The binder covers a largely helical face of a response regulatory domain-containing protein from Bacteroidota, where methionines, threonines and other uncharged side chains lie beside a glutamate and lysines. It is an antibody Fv with chains VH and VL, each numbered sequentially; residues without a chain label belong to the target.

Target sequence: MVILIAEDDPMILMTLETFFIKEGYQVITANNGREAIQKIEEYLPDIIITDVMMPFYSGLEIIAKIKNGVNKKIAVVVLSAMGQESAVKEAFELGADDYLTKPFSLVELSLRVKRLVKVKARNTLYQLDEKL

Starting design: VH: QVQLVQSGAEVKKPGSSVKVSCKASGGTFRYSFYHWVRQAPGQGLEWMGIISPVSGKTYYNQRFKGRVTITADESTSTAYMELSSLRSEDTAVYYCARSDLEGYQAYPLDVWGQGTLVTVSS VL: DIVMTQTPLSLSVTPGQPASISCRSSQSLTDSDGDTYLHWYLQKPGQSPQLLIYEASNRASGVPDRFSGSGSGTDFTLKISRVEAEDVGVYYCMQDLQLPLTFGQGTKLEIK

A model of the two together, with the target as the first chain:
């Protein structure tokens, strides 16, 4: 499982990177939306964790590009601040799979990522059954 | 208990380099962050930079960029700070400090080494 | 860089009396999520700094309850309800909202 983490705050980015590596994921990081788009195309991650607001491209623009063309199978978790409820609503309309409002625990984020990994594994088995 | 033990005091000439070590014990080195902070005699604390051992990524205080190199060796659980082109103004005690993922929403420097005095004199 | 300003820079206190130290930041240390990126350290004479208060108001492990922290935004306060001889040293506030991490100038606490 490959996770891409898009976050412009270097302390949050290092923290999330270290945590998910410790949890056994392969982790790719981006510190702005432009770098995130490039790395999504290059590495084709299974899961994206993105802040809703970032320089250059927002998390909303990232979701739109994924769900409209690049690879709509990629699961997306959105991180938001209080007061960003309209942006979170728009993220779900664009196809985000989950969200967390800051402050959140790393354990809580991990549980949501694990749930999405489980859903992806089940969807793979369903697609194999349809071929049979 | 997590402990940070630093290398001993050094006397250096201007223009030379110094490399200070910081050995961690009693915790998980790989998944913690290691910072370097210095204190000139009679002065306050000045943050120099941070390393993530698992990724090797570093961030430096801009005033030291180009002179500071921070590294980590997972096999020995040791962080290093190298300061080059030394000047008399670099005479200070150099501390390593740890921040950790657990127990905090922010990541304060919760464990500190004993400090390493570096004296730069002609 | 976020500038941290402490007042006073020096305190002389009779044992058993209260002490109060102020820290002001050049920008808010409380983000839109309500997280507070302000910590207090004590450096006793001849020792390394030690964490005293984290996230403005939480005592670190082993810190006596006579120490308390408060504040939000740009204004923070460390209080000692009854100063003891072992409390002498230099107190620093520090922010970790953004890099570089920055400290206040320090407040030296002495016993009269």
């Amino acid at each position: 499982m490959v996770i891409l983490i898009a976050e412009d705050d270097p302390m949050i980015l290092m923290t999330l990177e270290t945590f998910f590596i410790k949890e056994g994921y392969q982790v790719i990081t981006a510190n702005n939306g432009r770098e995130a788009i490039q790395k999504i195309e290059e590495y084709l991650p299974d899961i994206i964790i993105t802040d809703v607001m970032m320089p250059f491209y927002s998390g909303l623009e990232i979701i739109a590009k994924i769900k409209n063309g690049v690879n709509k199978k990629i699961a997306v978790v959105v991180l938001s601040a209080m007061g960003q409820e309209s942006a979170v609503k728009e993220a779900f309309e664009l196809g985000a799979d989950d969200y967390l409002t800051k402050p959140f625990s790393l354990v809580e984020l991990s549980l949501r990522v694990k749930r999405l990994v489980k859903v992806k594994a089940r969807n793979t088995l369903y697609q194999l059954d349809e071929k049979l | 208990q997590v402990q940070l033990v630093q290398s001993g005091a050094e006397v250096k000439k201007p223009g030379s380099s110094v490399k200070v070590s910081c050995k961690a014990s009693g915790g998980t080195f790989r998944y913690s962050f290691y910072h370097w902070v210095r204190q000139a005699p009679g002065q306050g604390l000045e943050w120099m930079g941070i390393i993530s051992p698992v990724s090797g990524k570093t961030y430096y205080n801009q005033r030291f960029k180009g002179r500071v190199t921070i590294t980590a060796d997972e096999s020995t659980s040791t962080a290093y700070m190298e300061l080059s082109s030394l000047r008399s103004e670099d005479t200070a005690v150099y501390y390593c400090a740890r921040s950790d993922l657990e127990g905090y929403q922010a990541y304060p420097l919760d464990v500190w080494g004993q400090g390493t005095l570096v004296t730069v004199s002609s | 860089d976020i500038v941290m300003t402490q007042t006073p820079l020096s305190l002389s206190v009779t044992p058993g009396q209260p002490a109060s130290i102020s820290c002001r930041s050049s920008q808010s240390l409380t983000d839109s999520d309500g997280d507070t990126y302000l910590h207090w350290y004590l450096q006793k004479p001849g020792q390394s700094p030690q964490l005293l208060i984290y996230e403005a108001s939480n005592r670190a492990s082993g810190v006596p309850d006579r120490f308390s922290g408060s504040g939000s935004g740009t204004d923070f306060t460390l209080k000692i309800s009854r100063v003891e001889a072992e409390d002498v040293g230099v107190y620093y506030c520090m922010q970790d909202l953004q890099l570089p991490l920055t400290f206040g100038q320090g407040t030296k606490l002495e016993i009269k």

Nothing here is measured in a laboratory: the structures are predicted, and every outcome is a computed judgment of the modelled interface.

What happens when VH F33T is paired with VL S32L? VH Phe33, in CDR-H1, rests against Met14, Thr15 and Thr18, while VL Ser32, in CDR-L1, grazes Ala81 and Met82. The mutant scores far below the starting design and cannot be placed reliably on the target. Threonine may be too small to replace the ring on the helix, although the two changes cannot be judged separately.

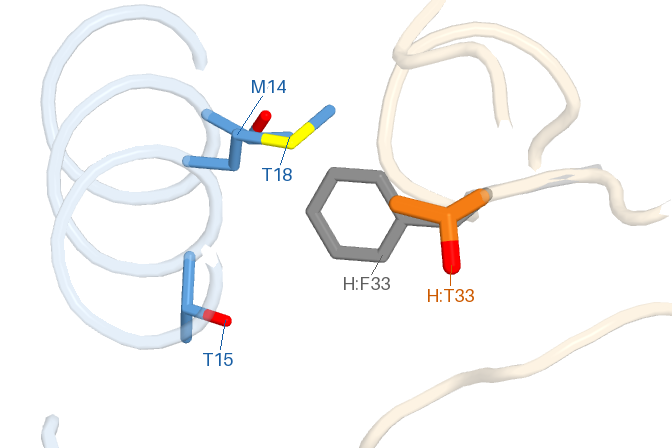
VH F33T is laid onto the earlier pose beside Met14, Thr15 and Thr18, with the old side chain gray, the new one orange and target residues blue. Throughout, dashed lines are the polar contacts of just the one model drawn; the text follows the consensus of the predictions, so the two can differ.

How do VH I51Q and VH Y59W fare together? In CDR-H2, VH Ile51 has no consistent target contact, and VH Tyr59 lies against Pro10 and Met14. Predicted binding is much weaker than for the starting design, with no dependable pose. Glutamine might unsettle the loop's support, or tryptophan might crowd the interface.

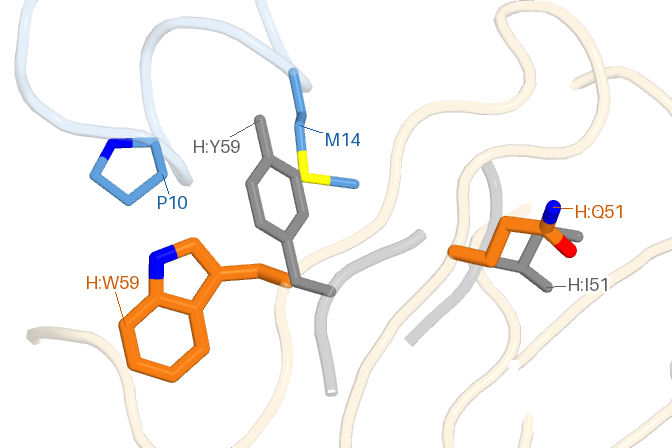
VH Y59W and VH I51Q are shown with Pro10 and Met14.

What about VH Y31R with VL D35F? VH Tyr31, in CDR-H1, touches Thr18, Ile21 and Lys22, and VL Asp35, in CDR-L1, touches Pro103. The calculation strongly disfavors the pair relative to the starting design and leaves its placement uncertain. A positive charge near Lys22 is a possible cause, but the VL change could also contribute.

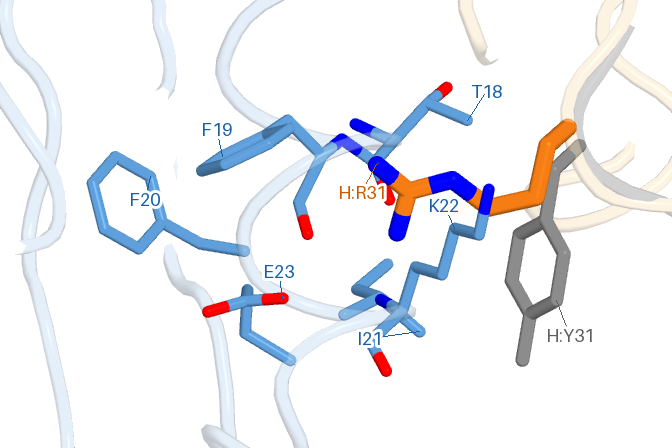
VH Y31R is overlaid on the earlier pose near Thr18, Ile21 and Lys22.

What does VH K57R do? VH Lys57, in CDR-H2, forms a salt bridge with Glu17 and a hydrogen bond to Thr29 on a target strand. This mutant outperforms the starting design by a wide margin in silico and becomes the best design so far. Arginine keeps both interactions and also lies against Met14 and Glu17. VH Ser55 settles against Glu17 too, although VH Tyr31 loses Thr18, VH Tyr59 loses Met14 and VH Leu101 loses Thr15. Arginine's broad, flat end probably adds packing while preserving the charge.

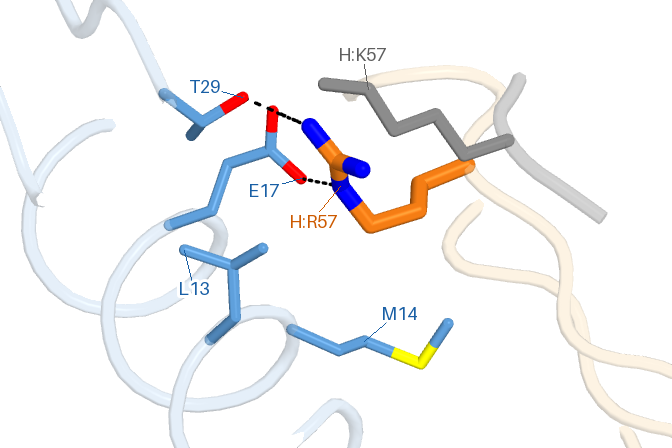
VH K57R appears with Leu13, Met14, Glu17 and Thr29.

With VH Arg57 carried forward, how does VH Y31F compare? VH Tyr31 now leans on Lys22. The change is predicted to be tolerated, scoring about level with the best design so far, and is not kept. Phenylalanine touches Ile21 and Lys22, which suggests that the ring suffices without its hydroxyl.

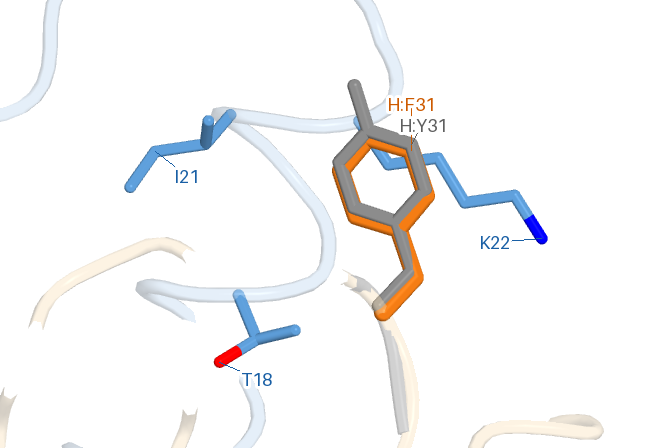
VH Y31F is shown beside Thr18, Ile21 and Lys22.

What follows from VH Y59V? VH Tyr59 rests on Pro10 at this stage. Predicted binding is about the same, and the best design so far stands. Valine only brushes Pro10 and Met14, and VL Leu99 loses its contact with Pro10, so close packing on this proline appears dispensable.

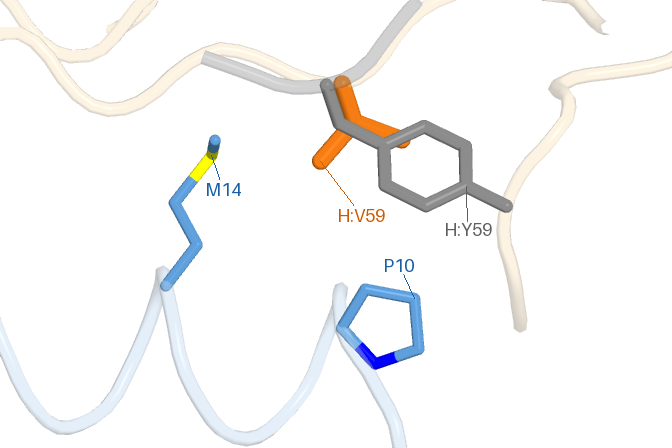
VH Y59V is drawn with Pro10 and Met14.

How does the interface respond to VH R57H? VH Arg57 lies along Met14 and Glu17, pairs with the latter's charge and hydrogen-bonds to Thr29. The mutant scores far below the best design so far. Histidine manages only a hydrogen bond to Glu17, while elsewhere VH Tyr31 regains Thr18 and VL Asp33 meets Pro103. Being shorter and mostly neutral, it probably supplies neither the reach nor the charge this site favors.

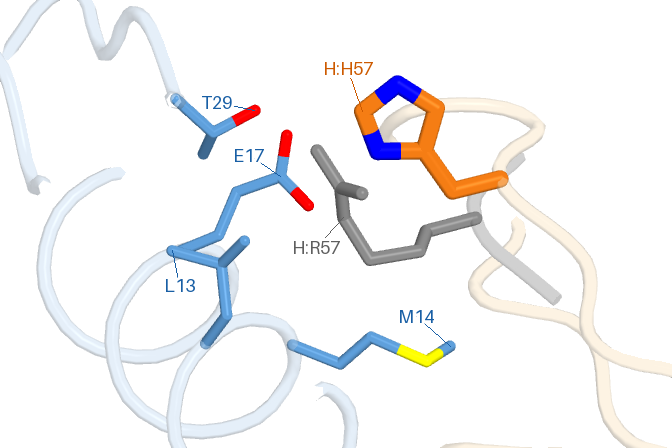
VH R57H is shown among Leu13, Met14, Glu17 and Thr29.

What comes of combining VH Y31R and VH S55G? VH Tyr31 contacts Lys22, and VH Ser55, in CDR-H2, sits against Glu17 and hydrogen-bonds to it. The pair is predicted to be severely damaging to the best design so far, and no trustworthy pose emerges. Arginine may be repelled by Lys22, while glycine removes a hydroxyl and may loosen the loop; this mutant cannot separate those effects.

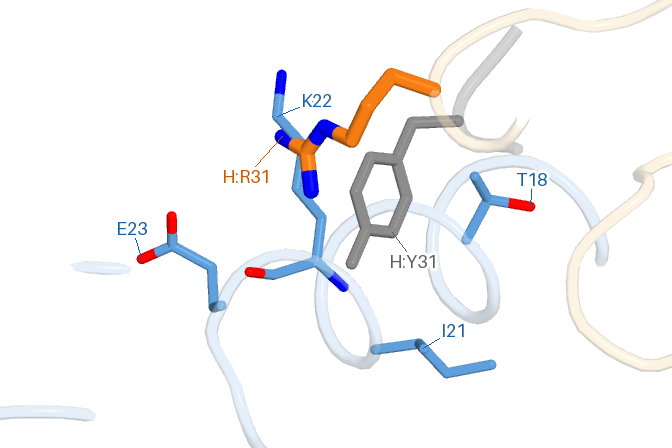
VH Y31R is placed on the earlier pose with Thr18, Ile21, Lys22 and Glu23.

Where does VH R57F rank? It replaces the arginine that spans Met14, Glu17 and Thr29. The mutant underperforms the best design so far in silico. Phenylalanine retains only the Met14 contact, and VH Ser55 loses its hydrogen bond to Glu17. Packing alone seems unable to replace arginine's polar interactions, though the contacts do not explain why histidine costs more.

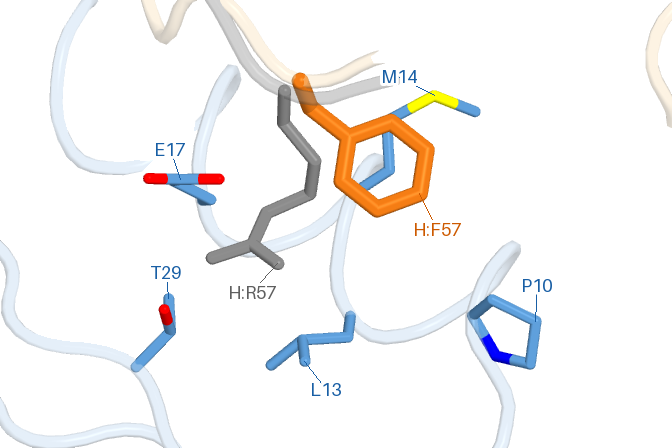
VH R57F appears with Pro10, Leu13, Met14, Glu17 and Thr29.

What is the effect of VH S52M? VH Ser52, in CDR-H2, hydrogen-bonds to Thr18. Predicted binding is far weaker than for the best design so far, and the binder has no reliable placement. Methionine gives up the hydroxyl and is probably too long for a position so close to the helix.

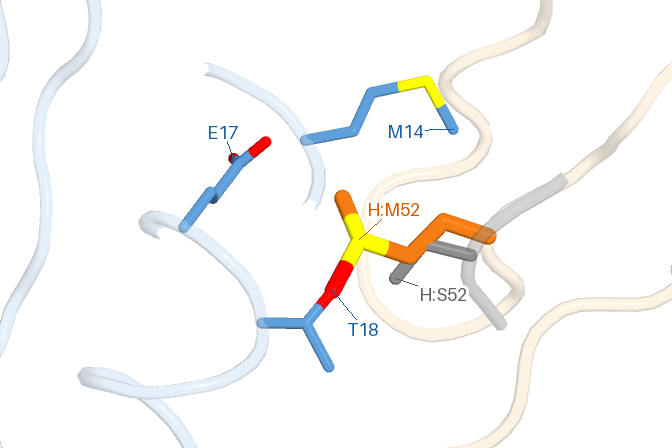
VH S52M is shown with Met14, Glu17 and Thr18.

How do VH Q105S and VL L97K perform as a pair? VH Gln105, in CDR-H3, has only glancing contact with Phe104, as VL Leu97, in CDR-L3, has with Met11. The mutant scores below the best design so far. Neither new side chain holds a target contact, although VH Tyr31 picks up Thr18, VH Ile50 reaches Met11 and VH Ser52 meets Met14. These contacts do not clearly explain the decline or assign it to either change.

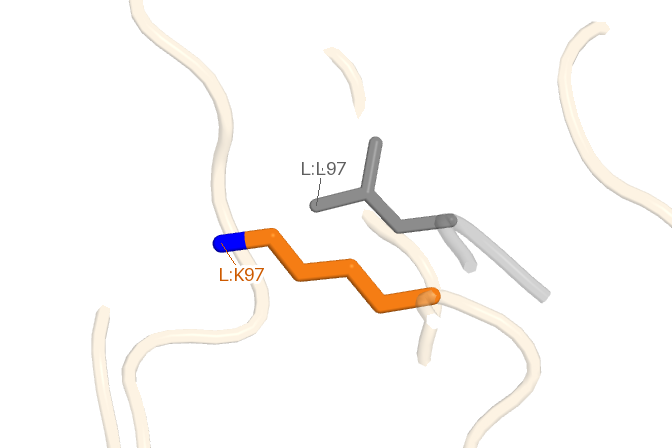
VL L97K is shown with no target residue close enough to draw.

What does the calculation make of VH Y104L? VH Tyr104, in CDR-H3, has no persistent contact with the target. The mutant scores about even with the best design so far and is not adopted. Leucine reaches Thr15, Phe104 and Leu106, a reminder that extra contacts need not strengthen predicted binding.

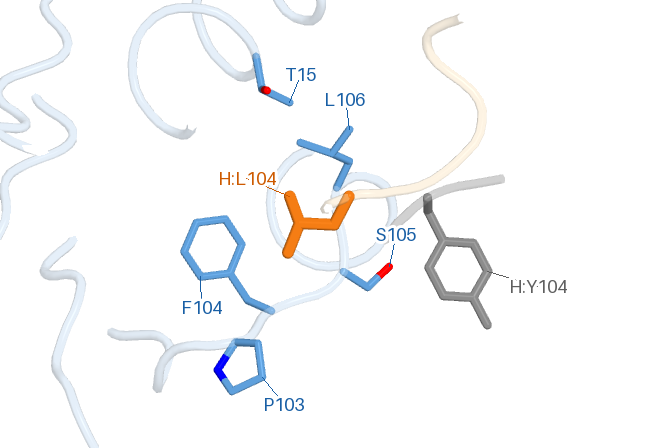
VH Y104L is drawn near Thr15, Phe104 and Leu106.

What does VH Y31R do by itself? Here VH Tyr31 again starts against Lys22. The mutant is strongly disfavored by the calculation compared with the best design so far, and its pose is unresolved. This change alone could therefore account for both earlier pairs containing it, without clearing its partners. Since phenylalanine is tolerated, the likely trouble is losing the ring, placing a positive charge beside Lys22, or both.

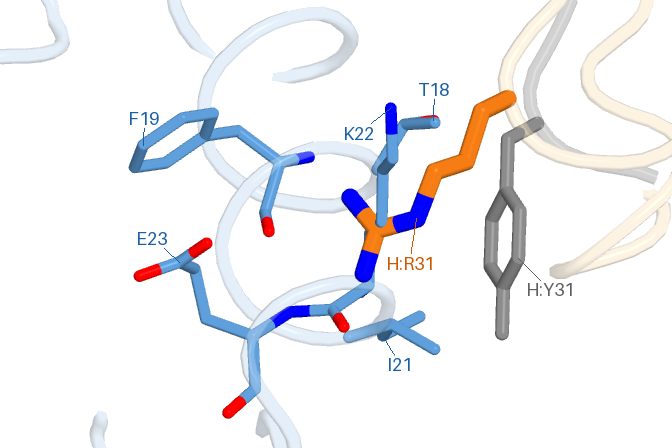
VH Y31R is superimposed on the earlier pose near Thr18, Ile21 and Lys22.

What happens with VH Q105R and VH L109M? In CDR-H3, VH Gln105 skims Phe104, and VH Leu109 has no regular target contact. The mutant outperforms the best design so far in silico, and both changes are kept. The pose shifts, with VH Arg105 forming a salt bridge to Asp9 and lying against Met11 and Ile12, while VH Met109 makes no lasting contact. VH Tyr31 gains Thr18, and VH Ser52 and VH Tyr59 gain Met14, whereas VH Tyr107 loses Thr15 and VL Asp31 loses Pro103. The new charge pairing and packing offer a plausible explanation, but neither change is tested alone.

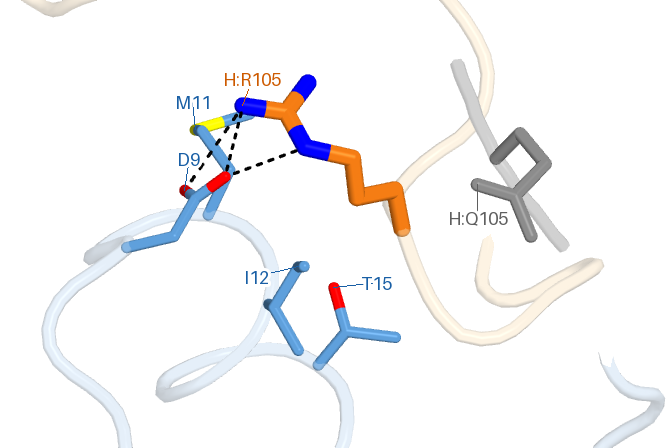
VH Q105R is shown with Asp9, Met11, Ile12 and Thr15, with the old binder laid onto the new pose.

Which design comes out best overall? It carries VH K57R, VH Q105R and VH L109M, scores far above the starting design and has a confidently predicted interface.

Final design: VH: QVQLVQSGAEVKKPGSSVKVSCKASGGTFRYSFYHWVRQAPGQGLEWMGIISPVSGRTYYNQRFKGRVTITADESTSTAYMELSSLRSEDTAVYYCARSDLEGYRAYPMDVWGQGTLVTVSS VL: DIVMTQTPLSLSVTPGQPASISCRSSQSLTDSDGDTYLHWYLQKPGQSPQLLIYEASNRASGVPDRFSGSGSGTDFTLKISRVEAEDVGVYYCMQDLQLPLTFGQGTKLEIK

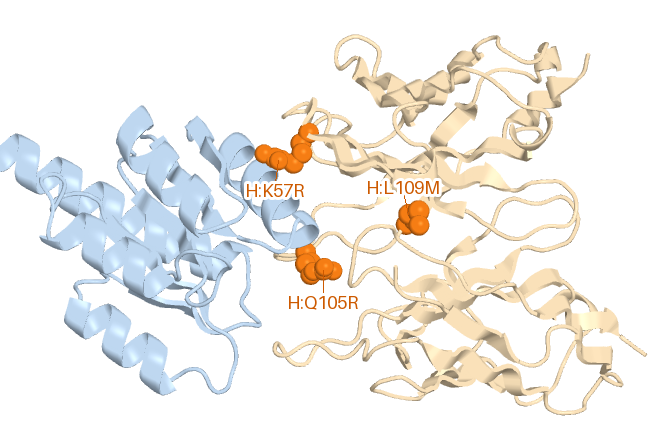
The whole final complex has the target in pale blue, the binder in pale orange and the side chains that differ from the start as orange spheres.

What does this target want from a binder? The predictions favor covering the helix around Met14 and Thr18 with aromatic and aliphatic side chains, here VH Phe33, VH Ile50 and VH Val54. VH Leu101 extends that cover to Phe19 and Leu106, VL Leu99 to Pro10 and Met11, and VH Tyr104, in the final pose, to Ile12 and the loop from Lys102 to Phe104. Beside the acidic residues, the calculation prefers long, positive side chains that also pack: arginine at VH 57 for Glu17 and, on the evidence of a paired change, at VH 105 for Asp9.

The predictions also favor an uncharged aromatic ring at VH 31 and a small hydrogen-bonding residue at VH 52. VH 59 tolerates valine and VH 104 leucine, at least before the pose shifts. The choices to avoid, as modelled, are arginine at VH 31, a bulky methionine at VH 52, and histidine or phenylalanine in place of the positive charge at VH 57.